The target was a putative RNase H-like nuclease of the HicB family from Pseudomonadota, possibly a single domain of the full protein. The site on it combined several strands with neighbouring loops and a helical surface, and the binder was a nanobody of 115 residues. All structures and binding effects described here were predicted by computation rather than measured.

Target sequence: MRYPIAIELGDEEHCYGVVVPDLPGCFSSGDSIDDAITNAHEAVMLHLESYLDQGLAFPKPLPIDEHRKNPEFDGWVWAMVSVDLSQLDDNVERVNITVPKRVLRVIDEGAKRAGENRSSFLAKAGLDAARVALEAAIK

Starting nanobody: EVQLVESGGGLVQTGDSLRLSCAASGSIFSKAMAAWFRQAPGKQRELVARVSSRGRAYYADFAKVRFTISRDTAKQTVYLQMSSLRPEDTAVYYCAVYYKKNSYWGQGTQVTVSS

Computed backbone of the complex, before any changes:
């Protein structure tokens, strides 16, 4: 799936601003056209992940020729950002685990004090423990 | 690190004008796109207007006639001039700045328009 992006050319004093016409509120910028395209790809991926988290369908992209009719983009440069849907599926995986109630209560209290939700707290803690274990095995 | 502080909100009557300000800290402001969003109770946050680093503005349909976005790079400030305010404009207004892949947000300023 591909989304058109519009790039306002920058210079020494101005950034290369990016608008994604089919994704309301999806913006980015860069220090060059290439930088702007790279940053826009990540901004689009993060924006679409938000749609997945909310259970929303992805907005259908319109052709560049339709967006070019908007005079706002006069003098802007157009590019395409390709979205690999398999990468979006790989960003978050749902898992079922069994955790003793007393342990889960402590985990939830710890997550709350850290300003995190349960899933974020567990993922961070698990990654940290895994890194330690992997380093010890190498040594 | 960019910090944004909105100001200028308050309680006004239908037909009044308000000017919202968003003061930015940090060195990236002159190279960033800036925007104003609003969120009414029970509704999703919506774009009001955006302004490029060159000062080129875009407005949502409801804002095109009544609102003006501008920026002052020297003061590192983004403005939203709101005219002919209506009760449906009641919301928390948020300033945002976009630099590369990152977005930075202010805390919001309440605008309440009474009939």
């Amino acid at each position: 799936m591909r989304y058109p992006i519009a790039i306002e050319l920058g210079d020494e004093e101005h950034c290369y601003g990016v608008v994604v016409p089919d994704l309301p509120g999806c913006f980015s910028s860069g220090d060059s056209i290439d930088d702007a395209i790279t940053n826009a790809h990540e901004a689009v991926m993060l924006h679409l992940e938000s749609y997945l988290d909310q259970g929303l369908a992805f907005p259908k992209p319109l052709p560049i020729d339709e967006h070019r009719k908007n005079p706002e983009f006069d003098g802007w440069v157009w590019a395409m950002v390709s979205v690999d849907l398999s990468q979006l599926d790989d960003n978050v995986e749902r898992v079922n685990i069994t955790v003793p109630k007393r342990v889960l209560r402590v985990i939830d209290e710890g997550a709350k004090r850290a300003g995190e939700n349960r899933s974020s707290f567990l993922a961070k803690a698990g990654l940290d423990a895994a890194r330690v274990a992997l380093e010890a095995a190498i040594k | 690190e960019v910090q944004l502080v909105e100001s200028g909100g308050g309680l006004v009557q239908t037909g009044d004008s308000l000017r919202l300000s968003c003061a930015a800290s940090g060195s990236i402001f002159s190279k960033a796109m800036a925007a104003w969003f609003r969120q009414a109770p029970g509704k999703q946050r919506e774009l009001v207007a955006r302004v490029s680093s060159r000062g080129r503005a875009y407005y949502a349909d409801f804002a095109k006639v009544r609102f003006t976005i501008s920026r002052d790079t020297a003061k590192q400030t983004v403005y939203l001039q709101m005219s002919s305010l209506r009760p449906e404009d009641t919301a928390v207004y948020y300033c945002a700045v976009y630099y590369k892949k990152n977005s930075y947000w202010g805390q919001g300023t309440q605008v309440t328009v009474s009939s």

Residues are numbered sequentially along each chain, without an antibody numbering scheme. The target's strands presented E8, G17, V19, F27 and S29, its loops D11, H14, C15, G25, D31 and E72, and its helical surface D35, N39, E42 and A43. The nanobody met them with its three binding loops, CDR1 to CDR3, and part of its framework. Each step mutated the best design so far, called the reference, and was compared with it. Mutations were carried forward only when they produced a new reference.

Step 1 combined S53R and Y58E in CDR2. S53 had rested against the target's H14 and hydrogen-bonded to the backbone of C15, while Y58 had lain against the target's E72. The pair ranked far worse, and no reliable binding pose emerged. Arginine may have crowded the target's loop, or glutamate may have repelled E72, but the two effects could not be separated.

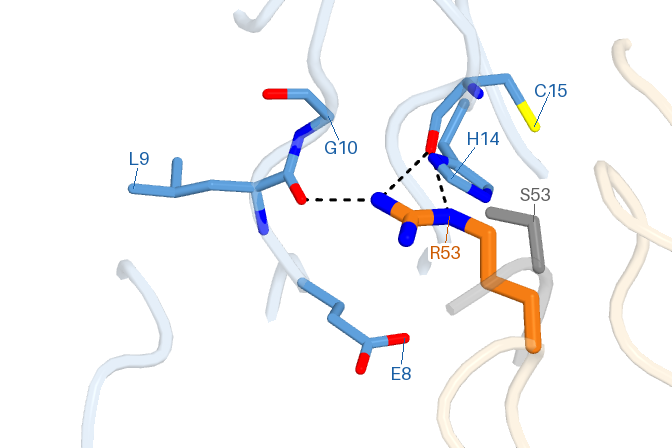
The binder's S53R is shown with the old side chain in gray, the new one in orange, and target residues including E8, H14 and C15 in blue. Dashes in these pictures mark polar contacts in a single prediction; the text goes by what most predictions agree on, which may be fewer bonds.

Step 2 changed the same serine with S53M and added Y99W in CDR3, where Y99 had only grazed the target's S29 and D31. The design ranked about level with the reference. M53 contacted the target's E8 and H14, hydrogen-bonding to E8 through its backbone, and W99 reached the target's C15. However, the binder's K100 lost its backbone pairing with S29 and its salt bridge to D35, so gains and losses may have cancelled.

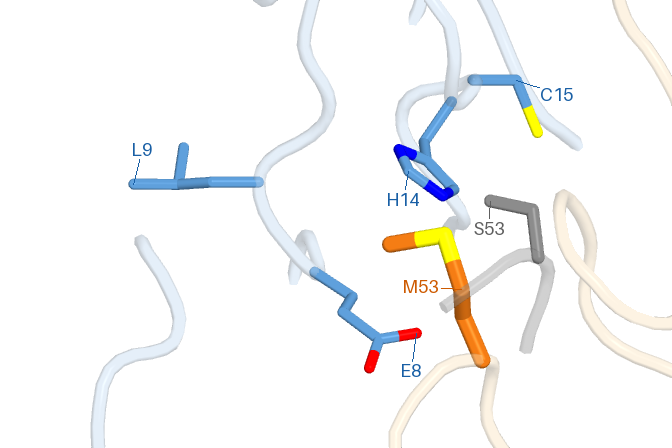
S53M is shown beside the target's E8, L9, H14 and C15.

In step 3, S53R, again beside the target's H14 and C15, was paired with K100R in CDR3. K100 had hydrogen-bonded through its backbone to the target's S29, formed salt bridges with D31 and D35, and touched N39. This combination ranked worse, and its placement on the target was uncertain. Both designs containing R53 had now lacked a dependable pose, which cast suspicion on that arginine without isolating it.

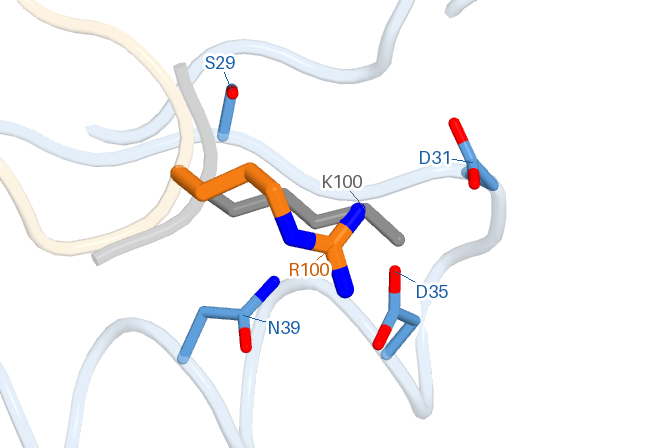
K100R is shown with the target's S29, D31, D35 and N39.

Step 4 made Y99S alone, removing the ring that had brushed the target's S29 and D31. The ranking hardly moved. S99 remained marginally in touch with S29, while contacts elsewhere shifted: the binder's K31 gained the target's E12 and E13, and K100 lost D35 and N39. Since neither serine nor tryptophan had made an evident difference, side chain 99 seemed to contribute little.

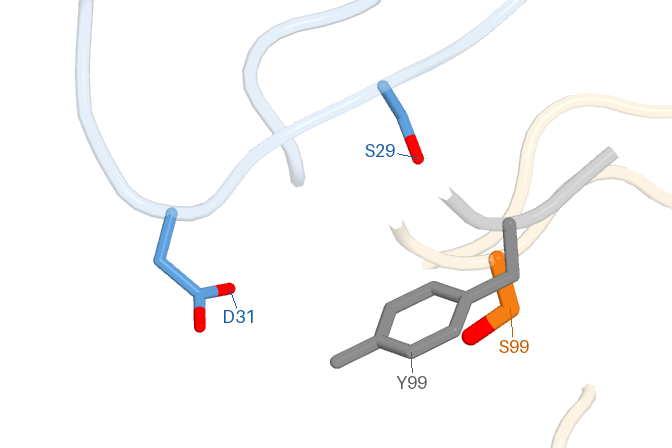
Y99S is shown near the target's S29 and D31.

Step 5 introduced R54P in CDR2 and K101H in CDR3. R54 had contacted the target's E8 and H14, hydrogen-bonded to the backbone of L9 and formed a salt bridge with D11. K101 had formed a salt bridge with the target's E42. The double mutant ranked better and became the reference. P54 kept only the contact with H14, and H101 lay against the target's N39 and E42. Proline may have stiffened CDR2, or a ring may have suited the helical surface better than a flexible lysine. Whichever mattered, giving up salt bridges had not prevented an improvement.

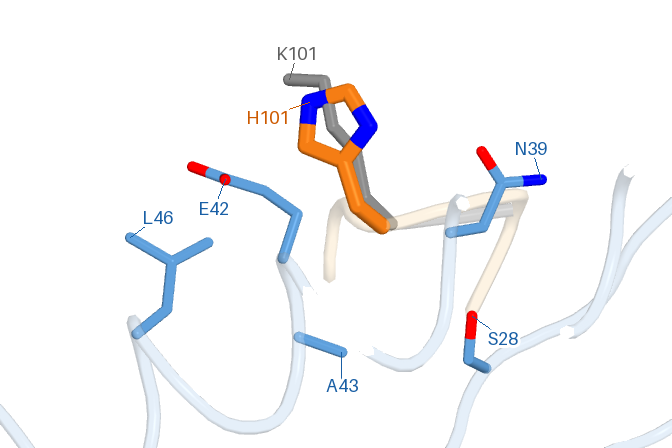
K101H is shown with the target's S28, N39, E42, A43 and L46.

Step 6 made R56S in CDR2, where the arginine now formed a salt bridge with the target's E8. The result ranked worse. S56 hydrogen-bonded to E8, and the binder's P54 also touched that glutamate, but these contacts apparently did not make up for the loss of the larger side chain.

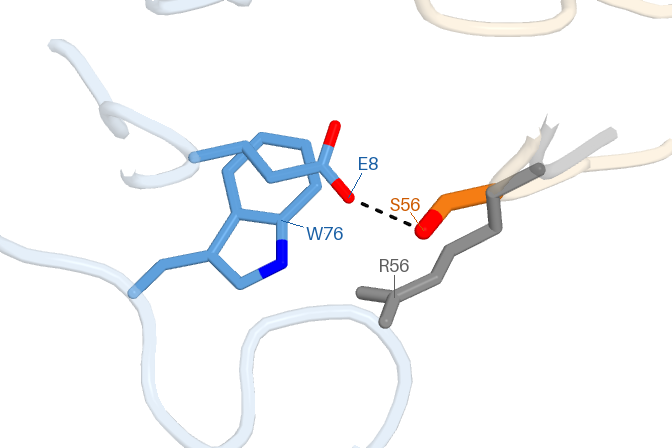
R56S is shown beside the target's E8 and W76.

In step 7, R50K altered a CDR2 residue that had leaned on the target's F27 and formed a salt bridge with E72. It ranked far worse, and the nanobody could not be placed with confidence. Lysine preserved the positive charge, so the likely requirement was arginine's longer reach or its flat guanidinium group, which can lie against an aromatic ring while bonding to a carboxylate.

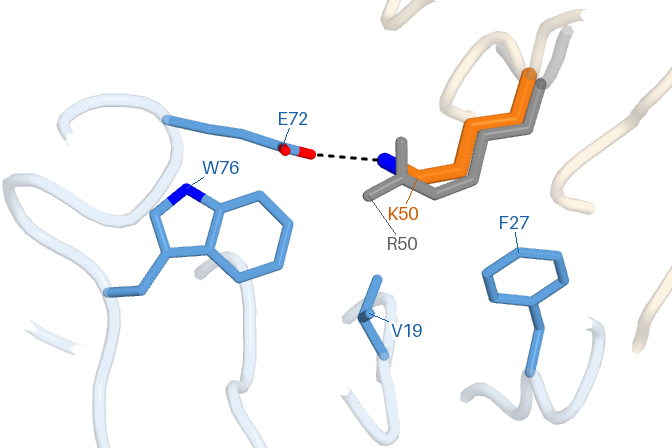
R50K is shown among the target's V19, F27, E72 and W76.

Step 8 joined K31Q in CDR1 to K100Y. K31 had skimmed the target's C15 and S29, whereas K100 had engaged S29, D31, D35 and N39. Together the mutations ranked worse. Q31 stayed peripheral. Y100 kept the backbone bonds to S29, contacted the target's G30, D31 and N39, and hydrogen-bonded to D31, but the salt bridges were gone. Removing a positive charge beside two aspartates was a plausible cause, although K31Q may have contributed.

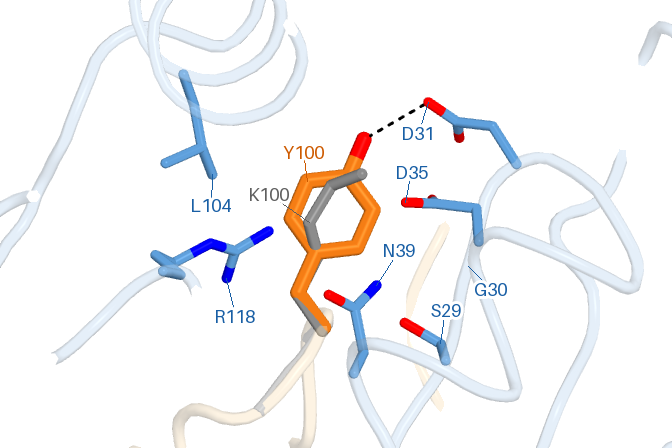
K100Y is shown near the target's S29, G30, D31, D35 and N39, with the old binder superimposed on the new pose.

Step 9 tested Y58S, at the tyrosine lying against the target's E72. This design ranked about the same as the reference. S58 hydrogen-bonded to E72, suggesting that a small polar contact could stand in for the ring.

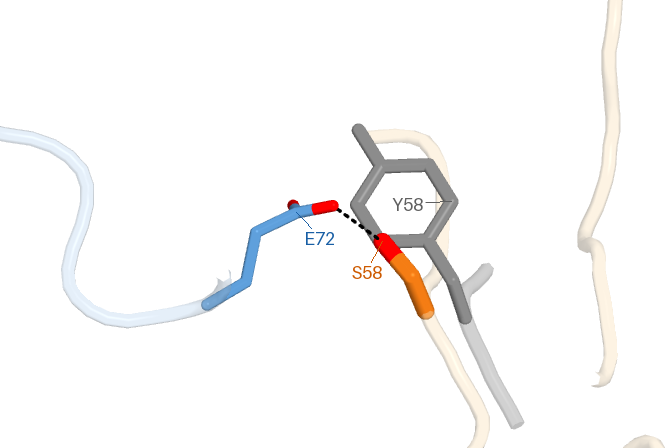
Y58S is shown with the target's E72.

Step 10 made A32S in CDR1, where alanine had only a glancing contact with the target's C15. The mutant ranked better and took over as the reference. S32 touched C15 just as lightly, so the contacts did not explain the gain.

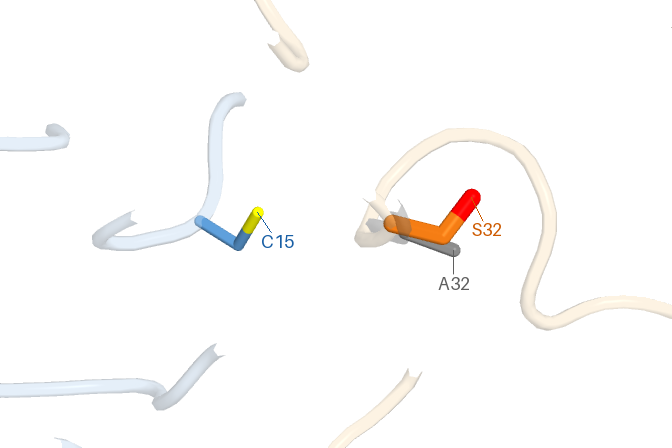
A32S is shown next to the target's C15.

Step 11 changed CDR3 with Y98E and H101S. Y98 had packed against the target's F27, and H101 against N39, E42 and A43. The design ranked far worse. E98 still met F27, while S101 touched N39 and hydrogen-bonded to E42 but no longer reached A43. Placing a carboxylate against a hydrophobic ring was probably costly, because charged groups resist losing their surrounding water. Reduced coverage of the helix may also have mattered.

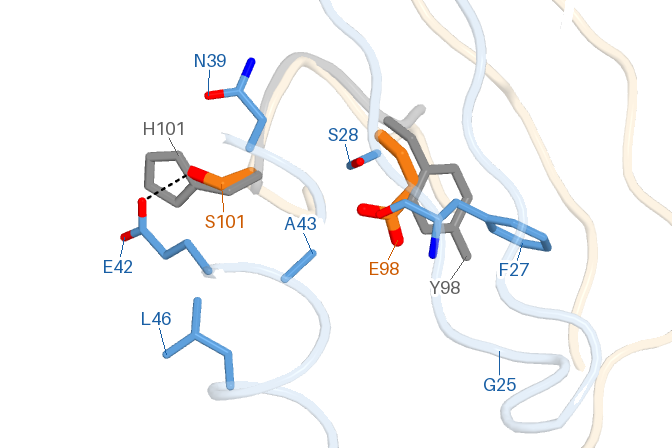
Y98E and H101S are shown with target residues including F27, N39, E42 and A43.

In step 12, R56K accompanied Y98T. In this reference R56 made only slight contact with the target's E8, and Y98 rested on F27. The pair ranked worse. K56 hydrogen-bonded to the backbone of the target's E72, T98 contacted F27 and S28, and the binder's S53 lost its packing against C15. Threonine may have been a poor substitute for an aromatic ring, though its effect was not isolated.

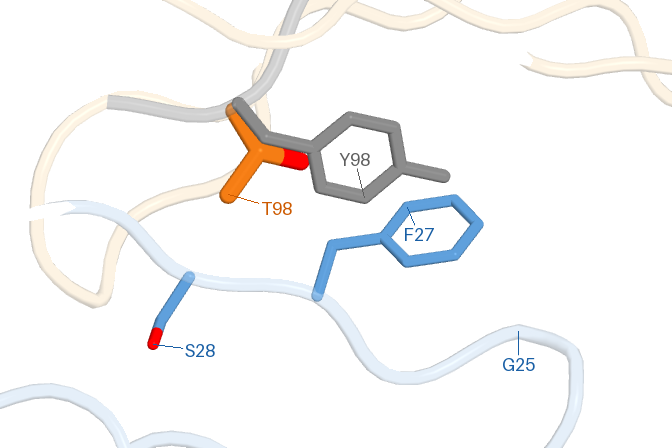
Y98T is shown beside the target's G25, F27 and S28.

Step 13 made R56I alone, replacing the arginine that lightly touched the target's E8. It ranked neither better nor worse, and I56 made similarly faint contact. Set beside the serine result, this suggested that bulk mattered more than charge at position 56, although the two mutations had been made on different references.

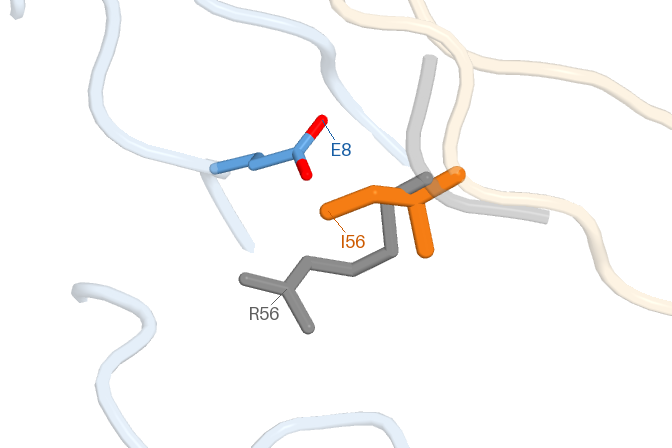
R56I is shown near the target's E8.

Step 14 combined Y98F and H101Y, at the residues covering the target's F27 and its helical patch of N39, E42 and A43, respectively. The design ranked better, and both mutations entered the reference. Each new ring kept its predecessor's partners. Removing a hydroxyl may have suited the nonpolar F27, and a larger ring may have covered the helix more fully, but neither mutation could be credited alone.

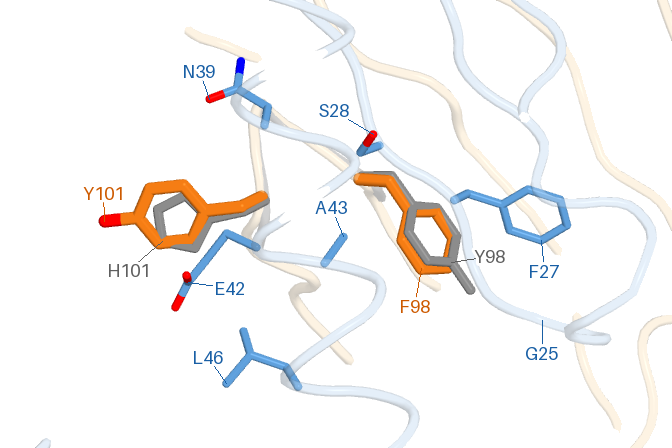
Y98F and H101Y are shown with target residues including F27, N39, E42 and A43.

Step 15 replaced the tyrosine against the target's E72 through Y58K. The ranking was essentially unchanged. K58 kept that contact and added a salt bridge to E72. Perhaps the new ion pair offered little because the binder's R50 already paired with the same glutamate.

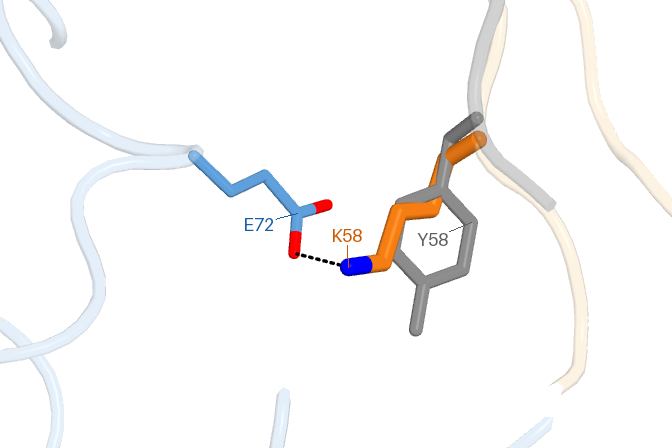
Y58K is shown beside the target's E72.

Step 16 made M33I in CDR1, where methionine had contacted the target's G17 and F27. The mutant ranked better and became the reference. I33 retained only G17, but the binder's K31 and S53 gained packing against the target's C15, and the backbone of K31 hydrogen-bonded to S29. The shorter, branched side chain may have let the surrounding loops settle closer to the target.

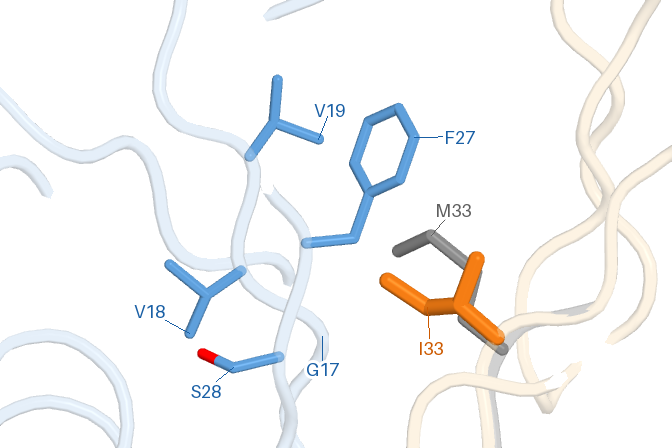
M33I is shown with the target's G17, V18, V19, F27 and S28.

This design was the best overall. It carried A32S, M33I, R54P, Y98F and K101Y, the last reached by way of histidine. It ranked far better than the starting nanobody, and its interface was predicted with confidence.

Final nanobody: EVQLVESGGGLVQTGDSLRLSCAASGSIFSKSIAAWFRQAPGKQRELVARVSSPGRAYYADFAKVRFTISRDTAKQTVYLQMSSLRPEDTAVYYCAVFYKYNSYWGQGTQVTVSS

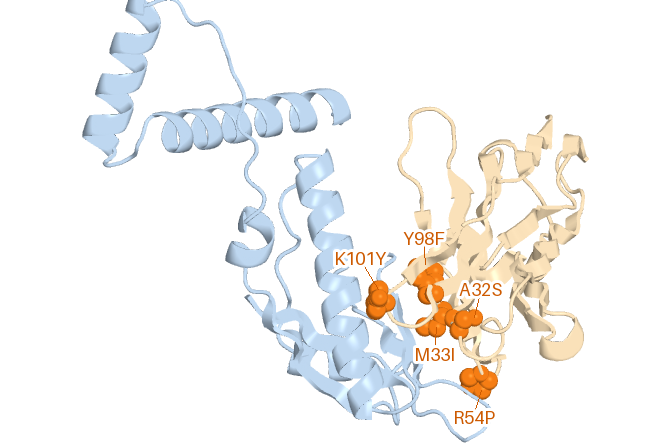
The whole final complex is shown with the target in pale blue, the binder in pale orange, and the side chains that differ from the start as orange spheres.

Taken together, the predictions favored a binder that surrounded the target's F27 with F98, R50 and the framework residue L47, while framework F37 covered the target's G25. Neither framework position was varied. Position 50 called for arginine, which also paired with the target's E72. In CDR3, the favored arrangement had aromatic rings at 98 and 101, the latter against the helix, and a lysine at 100 that bonded through its backbone to the target's S29 and through its charge to D31 and D35. Near the target's H14, C15 and G17, the preferred residues were compact: serine at 32 and 53, isoleucine at 33 and proline at 54. Positions 58 and 99 tolerated varied side chains, and 56 accepted isoleucine as well as arginine.

The predictions argued directly against lysine at 50 and serine at 56. From paired mutations only, they also discouraged arginine at 53, glutamate at 58, glutamate or threonine at 98, replacement of K100, and serine at 101. Better predicted binding went with compact residues in CDR1 and CDR2 and aromatic coverage in CDR3, while the salt bridges of R50 and K100 stayed in place.